Side-chain changes in a minibinder against a GyrI-like domain-containing protein

The target was a GyrI-like domain-containing protein from Bacteroidota.

Target sequence: MIPSIKLIPYKKLVGLSLNMSFADNKTAELWRSFMPRRKEIANAISNDLYSLQVYSENFFSQFNPTTEFTKWALVEVTDFNEVPEGMQMFTLPEGQYAVFNYRGSSAKGAEVMGYILQEWLPQSGYQLDNRPHFEVLGEKYKNNSDESEEEIWIPIR

Starting binder sequence: SVTQFAIRVAFQMIILELGDDPEEKLKPHLKFEKELEEVLAGLSPSQPDDIKLVEMALKIVRKKIKELKAEIEIRRNQ

Computed backbone of the complex, before any changes:
Amino acid sequence: MIPSIKLIPYKKLVGLSLNMSFADNKTAELWRSFMPRRKEIANAISNDLYSLQVYSENFFSQFNPTTEFTKWALVEVTDFNEVPEGMQMFTLPEGQYAVFNYRGSSAKGAEVMGYILQEWLPQSGYQLDNRPHFEVLGEKYKNNSDESEEEIWIPIR
Amino acid sequence: SVTQFAIRVAFQMIILELGDDPEEKLKPHLKFEKELEEVLAGLSPSQPDDIKLVEMALKIVRKKIKELKAEIEIRRNQ
């Protein structure tokens, strides 16, 4: 699996967030809160969903499964003029990413993440950068389907 | 290293939460448990921080396995 290397500009996104940890992962709770409200965002650029993680600067160098990070469920927007009540603004900084196009179920996606971090990244000449990690779930994303497609975005430097 | 392995498992568990089929989630979690057990068995008593990290990760993975098995059983009875 060979990624595309992309330098992207800053993005404006709107959605919901939860603090969680490896020990107390609340991803399902986050998406159950966000999906019924997704259509409240009137100025979405597309139907793409962003599954995004914000880690502290030393999160991976001093890894502890109880250390909290922020998970976001987001949609990219044209501007912040029409943010629904109770939703939050998120600005994704510009930067360089390794972008992996993944096809398969969520179970096989977990194995691909293992490959990316364990085999590809150490041999790539890049290092993780302290910016958000995210997945883009587009119109080809399907729950529990081997034909599901998504993008895995890894911040690199 | 043990830390890099624990981070890999954490990322994989995060990705798995995007799916909603507990039977598809169960197999990767059983694999994580086996891998963590093998790492733990290979650690020396002189590596107490590594032992502590792997034991914490095992506890978390085992809790998730119990939850997934319970969810599978509920769905089979519907």

Every structure and binding outcome here was predicted, and nothing was measured.

Trial 1. I15A and L18Y changed the binder's first helix, where I15 had rested against target G109, A110, M113 and E135, and the L18 backbone had hydrogen-bonded to target Y141. Grafting them onto the starting design loosened its predicted grip, so the start remained the incumbent. The variant could not be placed reliably on the target. Alanine may have been too small, or the tyrosine hydroxyl poorly accommodated.

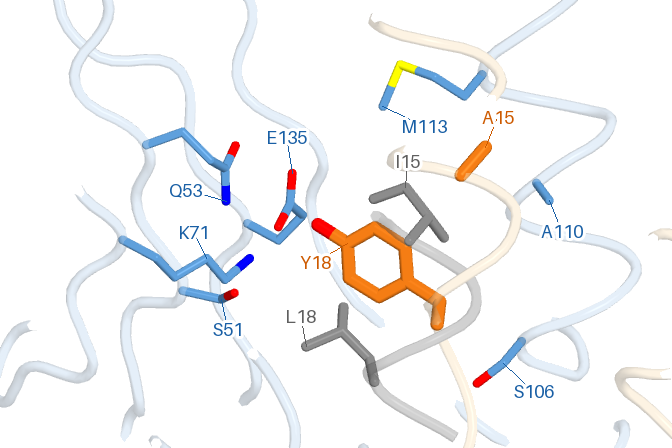
I15A and L18Y laid onto the starting design's pose, with old side chains in gray, new ones in orange and target residues, including A110, M113 and E135, in blue. Dashes in these pictures mark polar contacts in a single prediction; some don't hold up in repeat predictions, and the text doesn't count them.

Trial 2. F11I replaced a ring touching target Y55, F60, M113, L117 and H133, and G19S replaced a loop glycine whose backbone bonded to target S106. The predicted verdict was a greatly improved binder, which became the incumbent. I11 kept target F60, M113 and L117, while S19 hydrogen-bonded to target N144. Binder L18 also reached target W31, and binder E24 gained bonds to target S105 and S106. The smaller hydrophobe may have let the helix seat better, though neither change was tested alone.

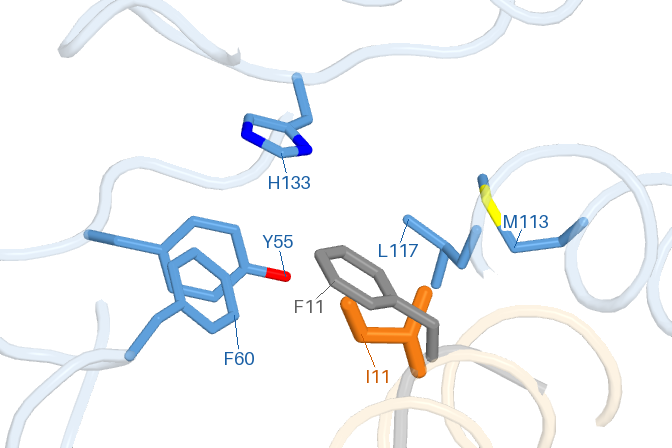
F11I with target Y55, F60, M113, L117 and H133.

Trial 3. Next came S19Y and E24T. S19 had bonded to target N144, and E24 to target S105 and the backbone of S106 and A107. The pair hurt predicted binding badly and was dropped. Y19 lay against target S106 and Y141 and bonded to E150, but T24 only grazed the target, and binder I11, I15 and L16 each lost some packing. Fitting a rigid ring into the loop while removing the glutamate's bonds may have displaced the first helix.

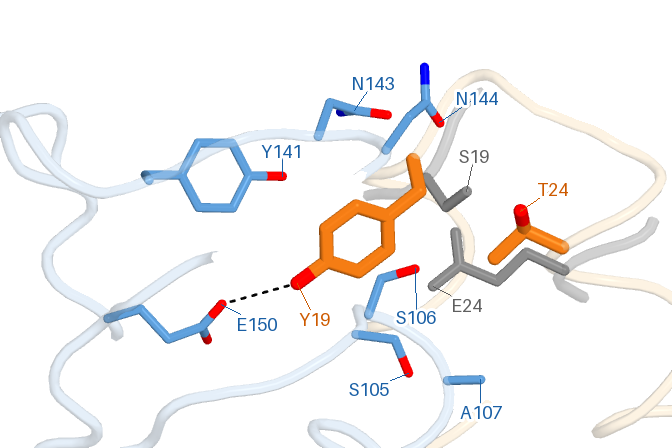
S19Y and E24T with target S105, S106, A107, Y141, N144 and E150.

Trial 4. R8S shortened an arginine that had lain along target G114, L117 and Q118, bonding to the last, while A57M enlarged a third-helix residue that only brushed target F22. Adding both to the incumbent improved its modelled grip, and they were carried forward. S8 kept target L117 and the Q118 bond, M57 met target P65, and binder I11 reached target F22. The gain could have come from less crowding at position 8, new packing against the proline, or both.

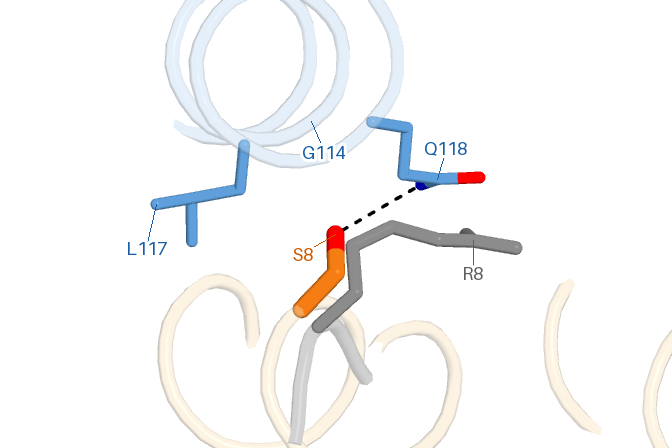
R8S with target G114, L117 and Q118.

Trial 5. I14D put a carboxylate where isoleucine had touched target F22, F69 and K71. This variant was rated an improved binder in the predictions and became the incumbent. D14 stayed against target F22, hydrogen-bonded to N25 and formed a salt bridge with K71. As the only change, it earned the credit, probably because it gave the target's amide and lysine a polar partner that isoleucine could not.

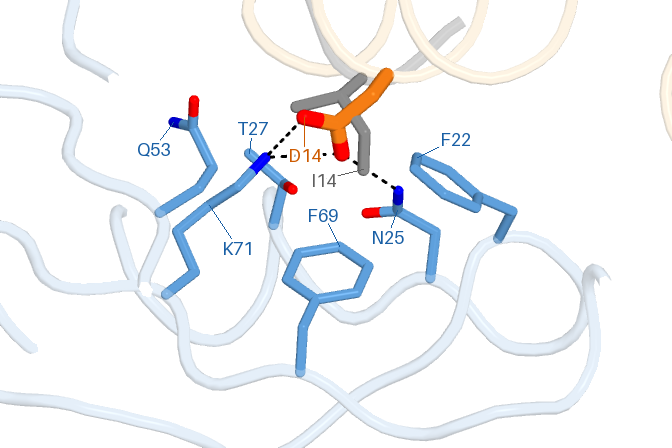
I14D with target F22, N25, F69 and K71.

Trial 6. F5Y and S19R altered residues that in the incumbent only skimmed target Q118 and S106, respectively. They made no real difference to predicted binding and were not kept. Y5 stayed peripheral, whereas R19 formed a salt bridge with target E150 and bonded to the backbone of target G104, K142, N143 and S145. The cost of ordering and desolvating an arginine may have cancelled those gains.

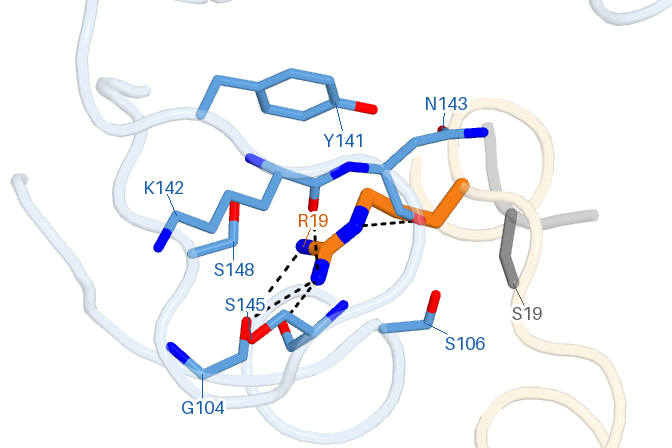
S19R with target G104, S106, Y141, K142, N143 and S145.

Trial 7. D20T replaced a loop aspartate bonded to target N144, and I60L reshaped a side chain resting on target A23 and P65. Grafting them onto the incumbent left its computed grip about the same, and neither was retained. L60 had the same partners, while T20 hardly reached target N144. Leucine seemed an adequate substitute, and the loop's hydrogen bond was probably worth little.

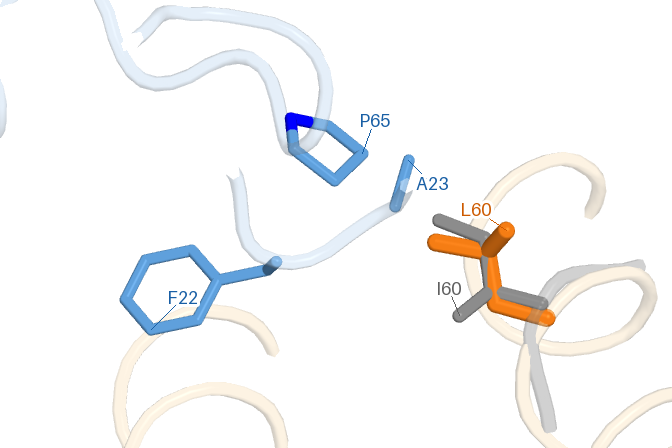
I60L with target F22, A23 and P65.

Trial 8. Q12N shortened a glutamine lying over target A110 and G114, and D20E lengthened the aspartate bonded to target N144. The computed verdict was an impaired binder, so the incumbent stood. N12 reached only target A110, and E20 lost the hydrogen bond. Binder A6, S8 and I15 also came away from target F63, L117 and G109, respectively. Glutamine's length may have helped seat the helix, although D20E could have shared the blame.

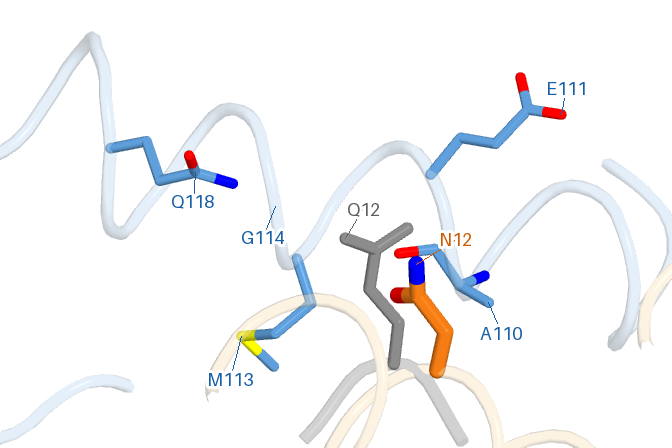
Q12N with target A110, M113 and G114.

Trial 9. F5Q swapped a ring at the fringe of target Q118 for a polar amide. Predicted binding hardly moved, and the incumbent stayed. Q5 made no lasting contact with the target, suggesting that this position contributed little to the interface.

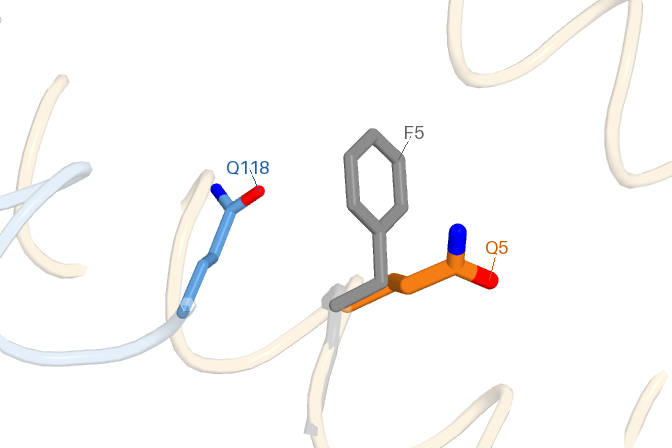
F5Q with target Q118.

Trial 10. A6I enlarged a residue touching target F63, and E24D shortened the glutamate bonded to target S105, S106 and A107. Putting both into the incumbent left its predicted hold essentially unchanged, and they were set aside. I6 still met target F63, while D24 gave up those bonds and lay against target N144. Binder L53 and M57 lost their target contacts too. Either these interactions were dispensable or the larger residue at position 6 compensated.

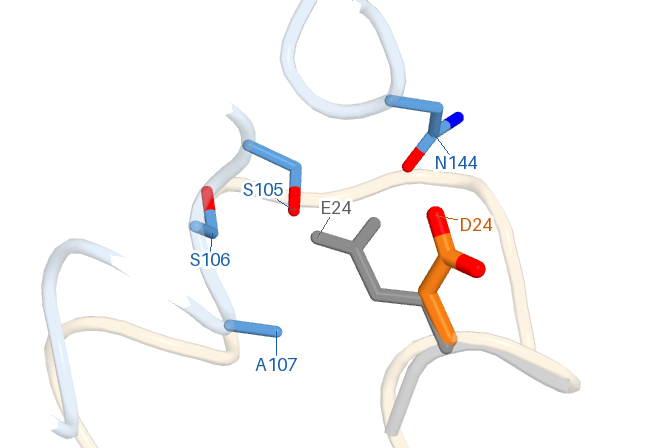
E24D with target S105, S106, A107 and N144.

Trial 11. Q12W placed an indole where glutamine had covered target A110 and G114. The variant came out as a weaker predicted binder and was discarded. W12 touched target A110 and M113, and binder A6, S8 and I15 lost the same contacts as in trial 8. Alanine and glycine allow helices to approach closely, and glutamine apparently fitted that surface better than a bulky ring.

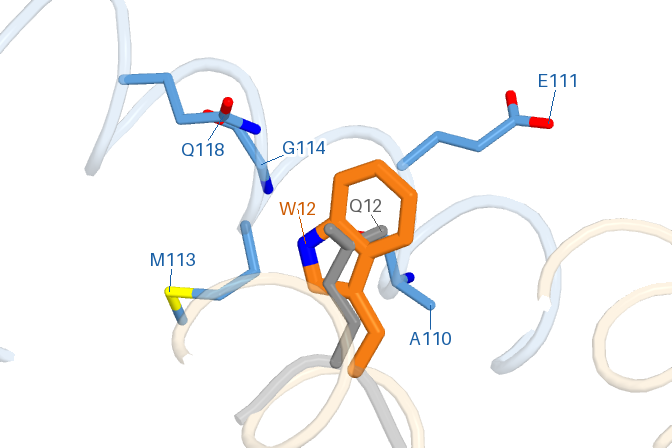
Q12W with target A110, M113 and G114.

Trial 12. I15V trimmed a side chain set against target G109, A110 and M113, while A70E added charge away from the interface. Together they neither helped nor hurt predicted binding appreciably, so the incumbent held. V15 kept the same partners and E70 stayed clear of the target. Valine was probably still large enough to cover the patch.

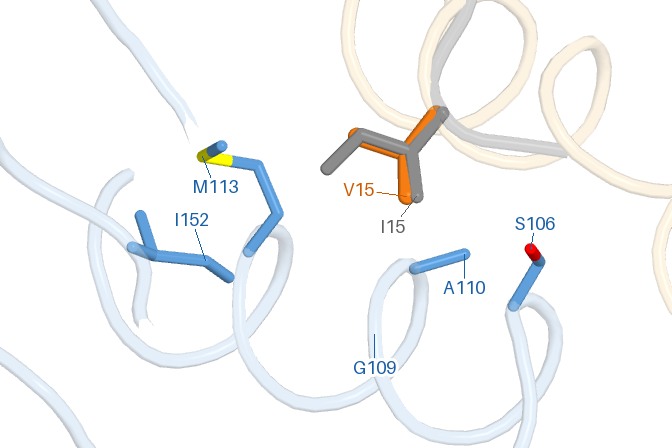
I15V with target G109, A110 and M113.

Trial 13. I15L moved the branch point of the residue facing target G109, A110 and M113, and E24K reversed the charge beside target S105, S106 and A107. Grafting them onto the incumbent left its modelled grip much as before, and neither was adopted. L15 traded target A110 for E135, while K24 exchanged the glutamate's hydrogen bonds for a salt bridge with target D146. Having alternative partners nearby may have made position 24 forgiving.

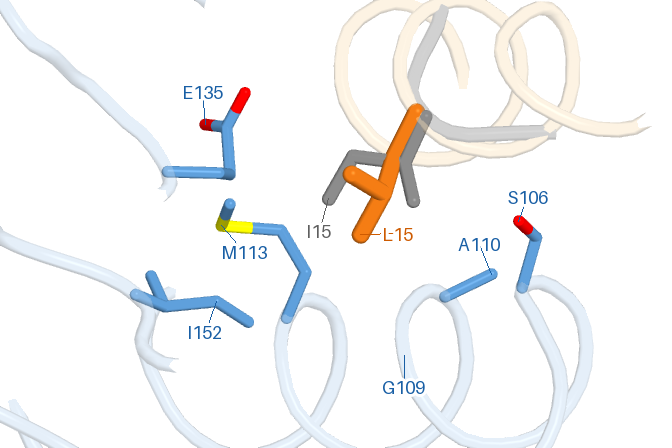
I15L with target G109, A110, M113 and E135.

Trial 14. I15F put a ring in place of the isoleucine touching target G109, A110 and M113, and S44G altered a loop residue outside the interface. The predicted verdict was an equivalent binder, leaving the incumbent in place. F15 additionally reached target Y102, S106, E135, E150 and I152, but binder A6, S8 and L16 lost packing. The ring seemed to fit at the price of contact elsewhere along the helix.

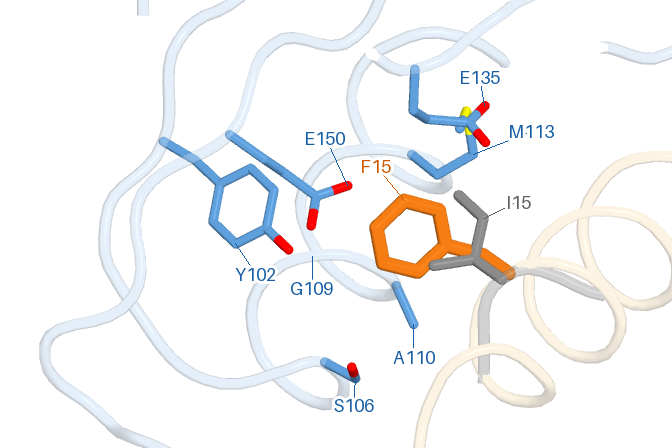
I15F with target Y102, S106, M113, E135 and E150.

Trial 15. S8R restored arginine where serine had touched target L117 and bonded to Q118, and D14E lengthened the acid engaging target F22, N25 and K71. This hurt predicted binding, and both were dropped. E14 kept those interactions and added target F69, and R8 regained target G114, but binder I11 lost target F22. The contacts did not clearly explain the decline, though either longer side chain might have nudged the helix outward.

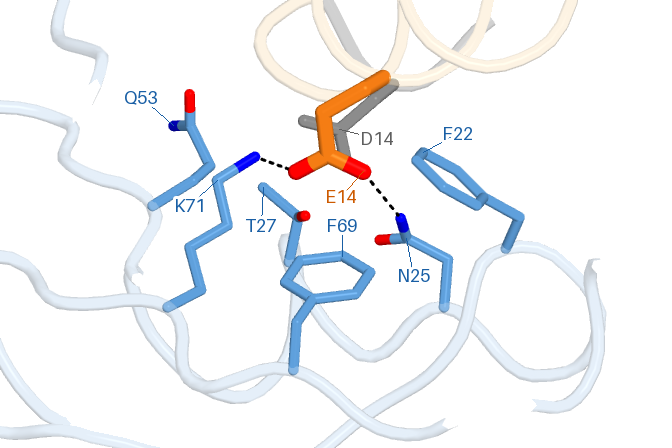
D14E with target F22, N25, F69 and K71.

Trial 16. A6T changed the alanine against target F63, and L18F changed the leucine against target W31 and L137. Adding them left the incumbent's predicted grip about the same, so they were not taken up. T6 and F18 kept those partners, and F18 also reached target Y141. Both sites appeared to have room for a somewhat larger residue without rewarding it.

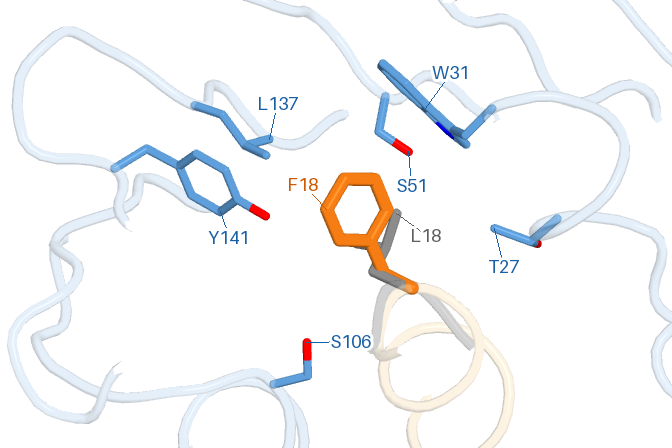
L18F with target W31, L137 and Y141.

The best design overall was the incumbent from trial 5. It carried R8S, F11I, I14D, G19S and A57M, and was predicted to bind far better than the start, with a confidently modelled interface.

Final binder sequence: SVTQFAISVAIQMDILELSDDPEEKLKPHLKFEKELEEVLAGLSPSQPDDIKLVEMMLKIVRKKIKELKAEIEIRRNQ

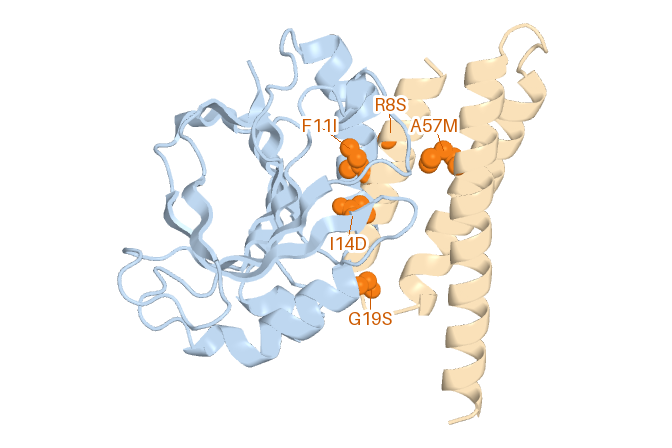
The whole final complex, with the target in pale blue, the binder in pale orange and the side chains that differ from the start as orange spheres.

The predictions favored a binder whose first helix carried most of the interface on modestly sized hydrophobic side chains. Binder A6, I7, A10 and I11 covered target F22, F60, F63, M113 and L117. Binder I15 and L16 lay around target A110, and binder L18 met target W31 and L137. The third helix added L53, M56, M57 and I60 around target A23, F63 and P65. Among polar residues, the clearest preferences were aspartate at binder position 14, facing target N25 and K71, and glutamine at 12, over target A110 and G114. Serine at 8 and 19, isoleucine at 11 and methionine at 57 were favored only as parts of pairs.

The predictions tolerated valine, leucine or phenylalanine at binder position 15, phenylalanine at 18 and some variety at 5, 6 and 24, but extra contacts alone did not ensure a gain. They disfavored tryptophan at 12 and the pairs I15A with L18Y, Q12N with D20E, S8R with D14E and, most strongly, S19Y with E24T.